Biochemist: The target is a domain of human CEMIP (UniProt Q8WUJ3), and the binder is a nanobody.

Target sequence: NDFAYIEVDGKKYPSSEDGIQVVVIDGNQGRVVSHTSFRNSILQGIPWQLFNYVATIPDNSIVLMASKGRYVSRGPWTRVLEKLGADRGLKLKEQMAFVGFKGSFRPIWVTLDTEDHKAKIFQVVPIPVVKKKKL

Starting nanobody: QVQLVESGGGLVQPGGSLRLSCAASGFTFSDYDMTWVRQAPGKGPEWIAYIYDSGDTMRDDSTKGRFTISRDNAKNTLYLQMTSLKPEDTALYYCARGLSEWSPFDYRGPGTQVTVSS

Co-folded model of the target and the binder:
């Protein structure tokens, strides 16, 4: 809703921008390697920045996403979720939280929570423990 | 070589209808998602509608269902049916080949102009 953050092993990654925040974790070592935010205006238009960013993520990476404020729940940017393991054709509500994976397989821990008011995931991932909290 | 050519634009009165077409060649059309984008003078590009290779669609709610995307894979053609046109719909409309693995659009056509004016 009014605030959002991603937390990994006790460290919080807050966002000041409405839209989608993304945290990338190296799946081999469990270390956070980047934290990036994508504003609603990017997601409503042509989401080149988001797709290009995800394209540069190495295989075997854990990708965390969380919405902040109102975001575009539809549009081509949501194809990113499918490429990170979400089911095709998902209908997103006003808020989302996502734990995904970039790689050749789909781990069982890939999770999407989408709700009108608050979406939240708490997850332990088998290679270093990955802990995530969103609105 | 990949080629997309839009047609069907023109001048139309408010409340009118147009059907835009996009003829595709140089690739296996049925393997790709497709999309329509418009750009009005002085504005950035605006996504309108998206169609998966399966035929499933996504539309921007801002058009309130006035625009419908469809495809005919046998004819290698993408369509945009526009109804209840308003002056704010005036723009250059172009089609684009949808997502490659990691890009939202990798090819687009030159566009067809739609002008809604009394």
């Amino acid at each position: 809703n009014d605030f959002a953050y991603i937390e990994v092993d006790g460290k919080k990654y807050p966002s000041s921008e409405d839209g989608i925040q993304v945290v990338v974790i190296d799946g081999n070592q469990g270390r956070v390697v980047s934290h990036t935010s994508f504003r609603n205006s990017i997601l409503q238009g042509i989401p080149w920045q988001l797709f290009n960013y995800v394209a540069t993520i190495p295989d075997n990476s854990i990708v965390l996403m969380a919405s902040k404020g109102r975001y575009v729940s539809r549009g081509p940017w949501t194809r990113v979720l499918e490429k990170l393991g979400a089911d095709r054709g998902l209908k997103l509500k006003e808020q989302m939280a996502f734990v995904g994976f970039k790689g050749s397989f789909r781990p069982i821990w890939v999770t999407l929570d989408t709700e009108d008011h608050k979406a939240k995931i708490f997850q332990v991932v088998p290679i270093p423990v990955v802990k995530k909290k969103k609105l | 070589q990949v080629q997309l050519v839009e047609s069907g634009g023109g001048l139309v009165q408010p409340g009118g209808s147009l059907r835009l077409s996009c003829a595709a060649s140089g690739f296996t059309f049925s393997d790709y998602d497709m999309t329509w984008v418009r750009q009005a003078p002085g504005k950035g590009p605006e996504w309108i509608a998206y169609i998966y290779d399966s035929g499933d669609t996504m539309r921007d709610d801002s058009t309130k269902g006035r625009f419908t995307i469809s495809r005919d894979n046998a004819k290698n053609t993408l369509y945009l049916q526009m109804t209840s046109l308003k002056p704010e719909d005036t723009a250059l409309y172009y089609c684009a080949r949808g997502l490659s693995e990691w890009s939202p659009f990798d090819y687009r056509g030159p566009g067809t102009q739609v002008t809604v004016s009394s």

Where is the site?

Structural biologist: It spans helical target residues, including W48, F51, N52, R79 and K83, and loop residues such as I46, R74 and R88. Numbering is sequential along each chain, not by an antibody scheme. All structures and binding effects here are computed rather than measured.

Biochemist: What does W102K do in the nanobody's CDR3?

Structural biologist: It is predicted to boost binding greatly, and this mutant becomes the incumbent. The starting design has no reliable placement on the target, whereas this one settles into place. The new lysine only grazes target A55, so its contacts don't explain the gain.

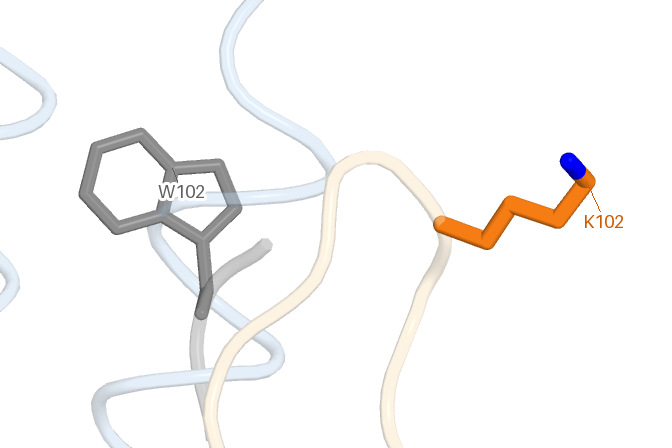
W102K, with the old binder overlaid on the new pose, the old side chain gray and the new orange; target residues, otherwise blue, are too distant to appear. In every panel, a dashed line is a polar contact in that particular model; the text follows the consensus of the predictions, so the two can differ.

Biochemist: And L99F+S100P+K102W, all in CDR3?

Structural biologist: That is computed to be unfavorable, so the incumbent stays. Binder L99 had rested against target F51, R79, V80 and K83, but now no dependable pose emerges. Proline may restrict the loop, though its effect isn't isolated.

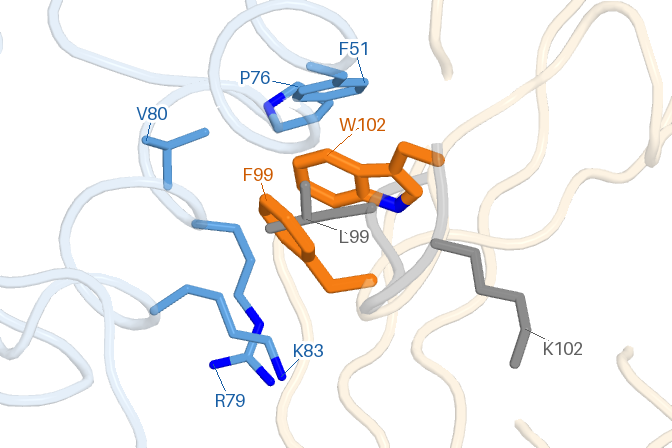
L99F+K102W, with target F51, P76, R79, V80 and K83.

Biochemist: What about M58L+A96Y+E101N+P104N, across CDR2 and CDR3?

Structural biologist: It is a far poorer predicted binder and is dropped. In the incumbent, M58 meets target G75, A96 meets target W48, P104 lies against target F51 and N52, and E101 forms a salt bridge with target K83. The mutant has no reliable pose, and no single change can be blamed.

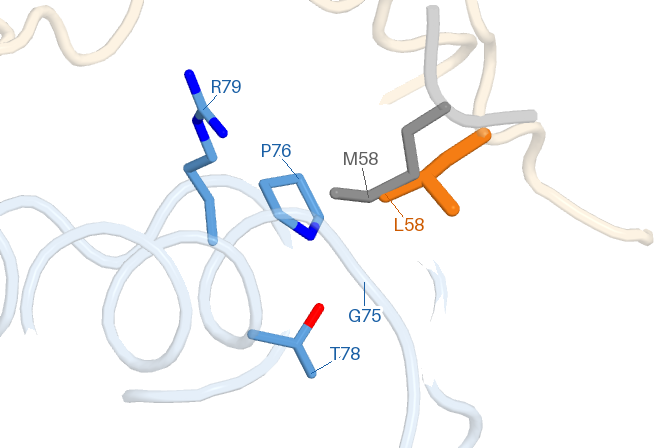
M58L, with target G75, P76, T78 and R79.

Biochemist: How does D31S+L99F+K102W fare?

Structural biologist: It probably underperforms in silico and isn't kept. CDR1 position 31 makes no lasting contact either way. Binder F99 keeps leucine's partners, and W102 reaches the target's V54, A55, K83 and its own K102. However, binder D53 loses its salt bridge to target R79, and binder A96 and R97 release target W48, which may outweigh the added packing.

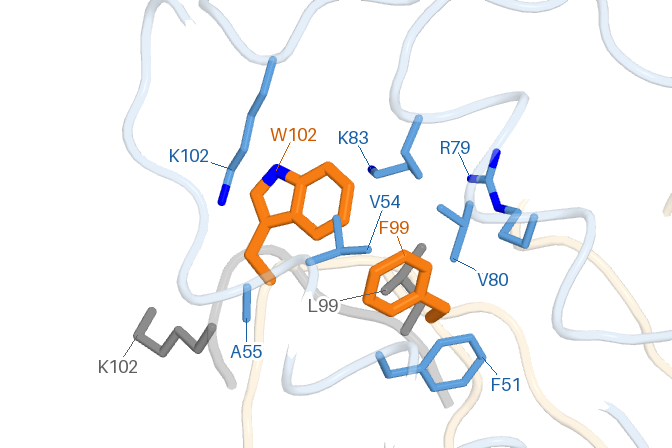
L99F+K102W, with target F51, V54, A55, R79, V80, K83 and K102.

Biochemist: And L99F+K102W+P104L?

Structural biologist: The predicted effect is negative, so the incumbent stands. Binder F99 trades target V80 for V54, W102 only brushes target A55, and L104 keeps target N52 but loses F51. Although binder M58 gains target P76, the same D53, A96 and R97 contacts disappear.

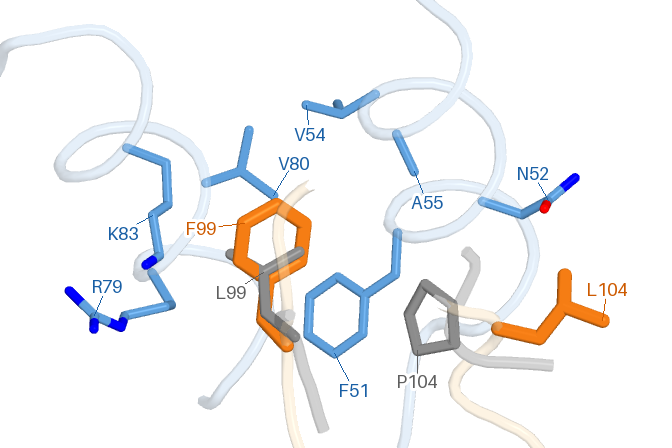
L99F+P104L, with target F51, N52, V54, R79 and K83 among the residues shown.

Biochemist: What of Y32H+L99F+K102W+F105A?

Structural biologist: It slightly outperforms the incumbent in silico and replaces it. Binder F99 adds target V54 to leucine's partners, plausibly because a ring covers more of this nonpolar patch. Binder H32, in CDR1, and W102 make no lasting contact, while A105 skims target W48 and N52 as phenylalanine did. The binder's D53 and E101 salt bridges and R97 backbone hydrogen bond are lost, so contacts don't readily explain the gain.

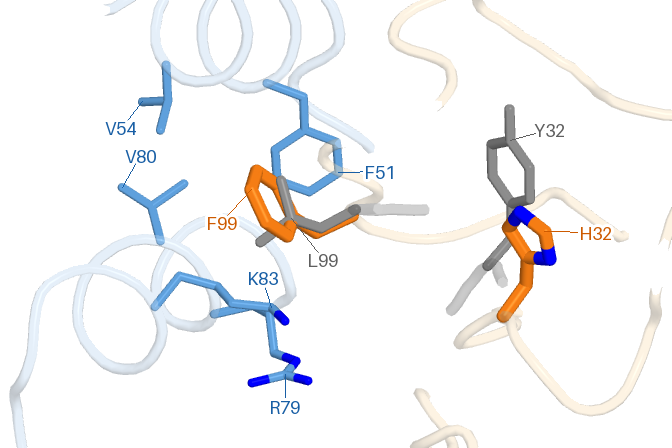
Y32H+L99F, with target F51, V54, R79, V80 and K83.

Biochemist: From there, what does F99W+P104Y+A105H do?

Structural biologist: Predicted binding is about level, and the incumbent stays. Binder W99 adds target A55, Y104 retains the backbone hydrogen bond to target N52, and H105 remains peripheral. Binder P45, D61 and A96 pick up target Q44, K91 and I46 respectively, while binder W47 loses target G45.

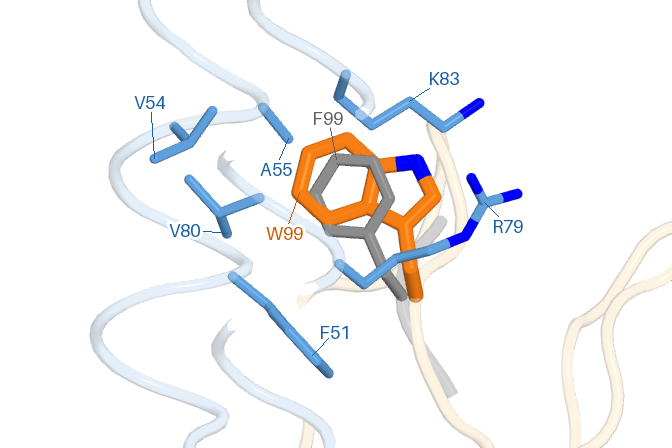
F99W, with target F51, V54, A55, R79, V80 and K83.

Biochemist: And P104Y alone?

Structural biologist: It is computed to be roughly neutral and isn't adopted. Packing against target N52 and T56 replaces the backbone hydrogen bond. Binder W47 and E101 gain target R74 and K83 respectively, but binder D106 leaves target W48, so the exchanges may cancel.

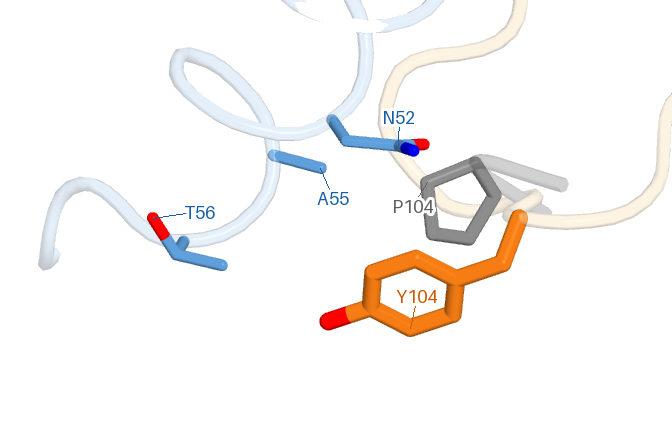
P104Y, with target N52, A55 and T56.

Biochemist: How about M58F+P104Y+A105F?

Structural biologist: This mutant is predicted to diminish binding sharply and is discarded. The pose shifts, with F58 pressing on target R74, G75 and P76 where methionine made only glancing contacts. Binder Y104 trades its hydrogen bond for packing on target A55, and F105 merely grazes target W48. Binder D53 gains salt bridges to target R79 and R88, but binder Y50 and Y52 lose target R79 and E82 respectively. The added bulk may displace CDR2.

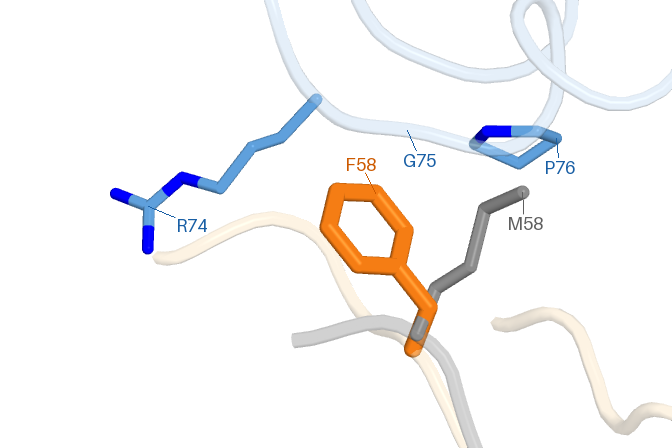
M58F, with the old binder overlaid on the new pose beside target R74, G75 and P76.

Biochemist: What happens with T35I+P104Y?

Structural biologist: Little changes in silico, so the incumbent remains. In CDR1, I35 keeps target I46 and adds P76. Binder Y104 meets target W48 but gives up the hydrogen bond to N52, and binder W47 loses target G45.

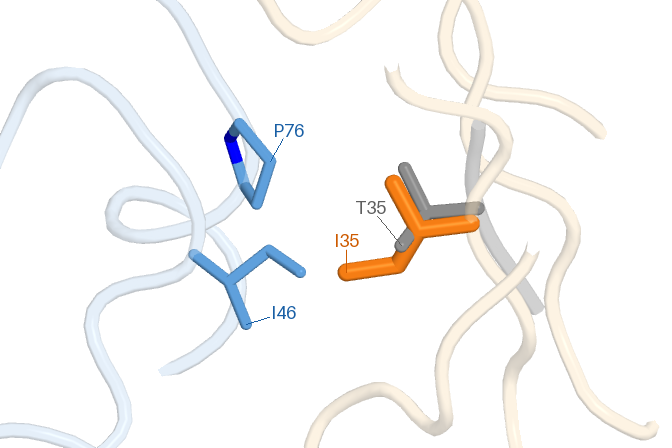
T35I, with target I46 and P76.

Biochemist: And F99W+P104Y+Y107V?

Structural biologist: The predicted effect is positive, making this the incumbent. Binder W99 extends to target A55, while Y104 both lies against target W48 and keeps the backbone hydrogen bond to N52. Binder V107 loses tyrosine's faint touch on W48. Binder E101 regains its salt bridge to target K83 and S103 meets target N52, though W47 loses target G45. A smaller residue at 107 may let CDR3 settle, but no mutant isolates that change.

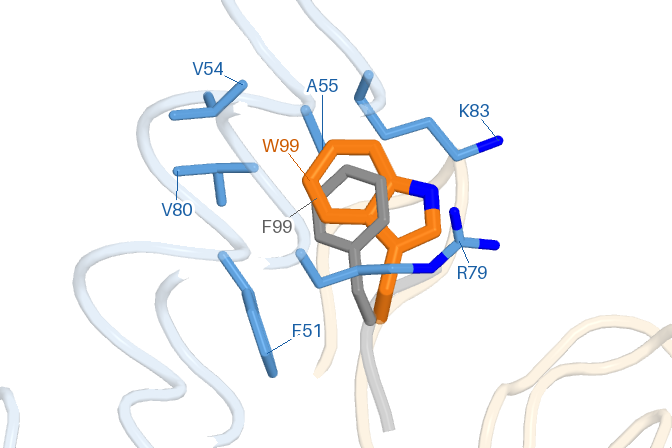
F99W, with target F51, V54, A55, R79, V80 and K83.

Biochemist: What does W102K do in this background?

Structural biologist: It makes little predicted difference, and tryptophan stays. Either side chain only brushes target N52 and A55. The earlier benefit of lysine apparently depends on the surrounding sequence.

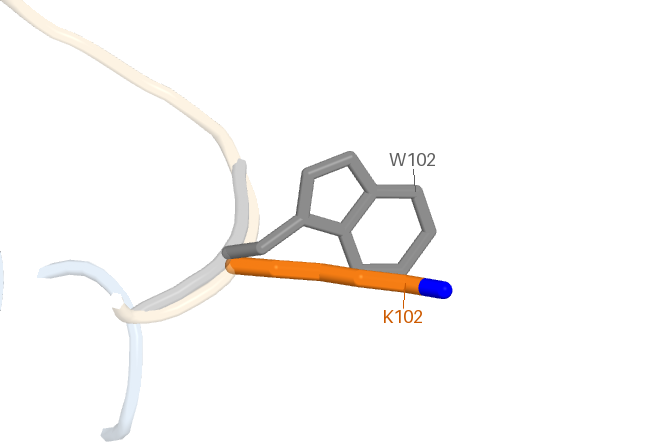
W102K, with no target residue near enough to draw.

Biochemist: And T35I by itself?

Structural biologist: It is a comparable predicted binder and isn't carried forward. Isoleucine contacts target P76 instead of I46. Binder M58 and A105 gain target G75 and W48 respectively, while binder S103 and D106 lose target N52 and W48.

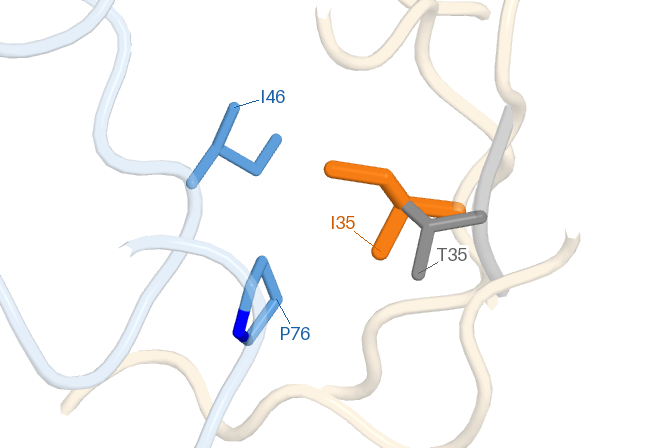
T35I, with target I46 and P76.

Biochemist: What about T35L?

Structural biologist: That too is about neutral in silico, leaving the incumbent in place. Leucine also swaps target I46 for P76. Binder M58 and R59 gain contacts with target G75 and R74, and binder E101 exchanges its salt bridge for a backbone hydrogen bond. Binder W99 and S103 lose target V80 and N52 respectively.

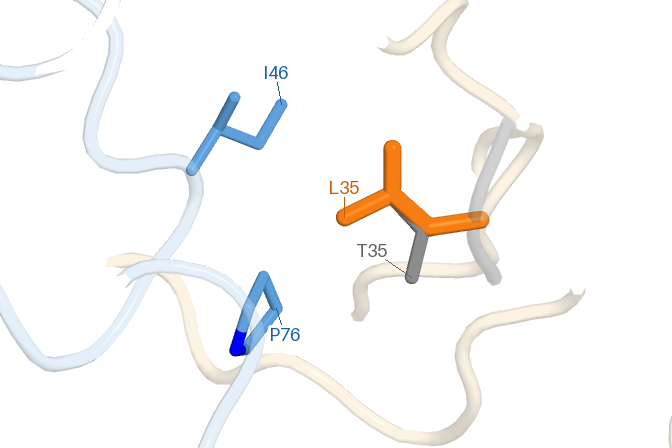
T35L, with target I46 and P76.

Biochemist: Which design comes out best overall?

Structural biologist: The one carrying Y32H+L99W+P104Y+F105A+Y107V. It is a far better predicted binder than the start, with moderate confidence in its modelled interface.

Its sequence: QVQLVESGGGLVQPGGSLRLSCAASGFTFSDHDMTWVRQAPGKGPEWIAYIYDSGDTMRDDSTKGRFTISRDNAKNTLYLQMTSLKPEDTALYYCARGWSEWSYADVRGPGTQVTVSS

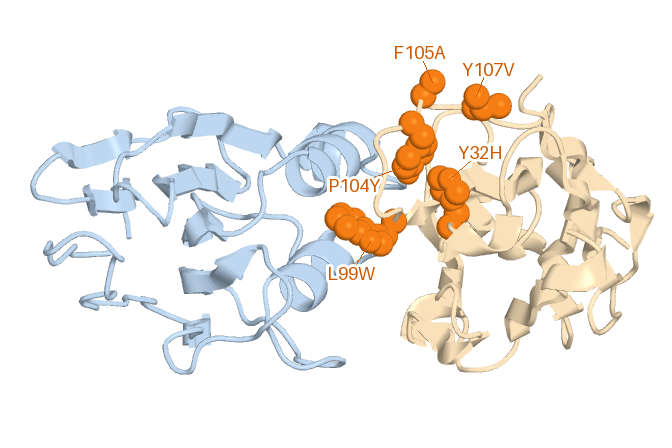
The whole final complex, with the target pale blue, the binder pale orange and side chains differing from the start as orange spheres.

Biochemist: So what does this target want from a binder?

Structural biologist: The predictions favor a large hydrophobic side chain at binder 99, covering target F51, V54, A55 and V80 and probably the nonpolar stems of R79 and K83. In the best design, binder Y104 and D106 lie against target W48, and Y104 makes a backbone hydrogen bond to target N52, though tyrosine alone brings no gain. Binder T35, V37 and A96 surround target I46, while the aromatic W47, Y50 and Y52 cover the target's G75, P76, R79 and E82. Acidic binder residues D33, D56, D60 and E101 pair with target R79, R88, R74 and K83 respectively. Many of these positions are never varied, so their roles are inferred from the structure.

Extra hydrophobicity at binder 35 brings no computed benefit, and the preference at 102 depends on context. The predictions argue against combinations that add bulk at 58, 104 and 105 together, include proline at 100, or replace the contacting residues 58, 96, 101 and 104 at once.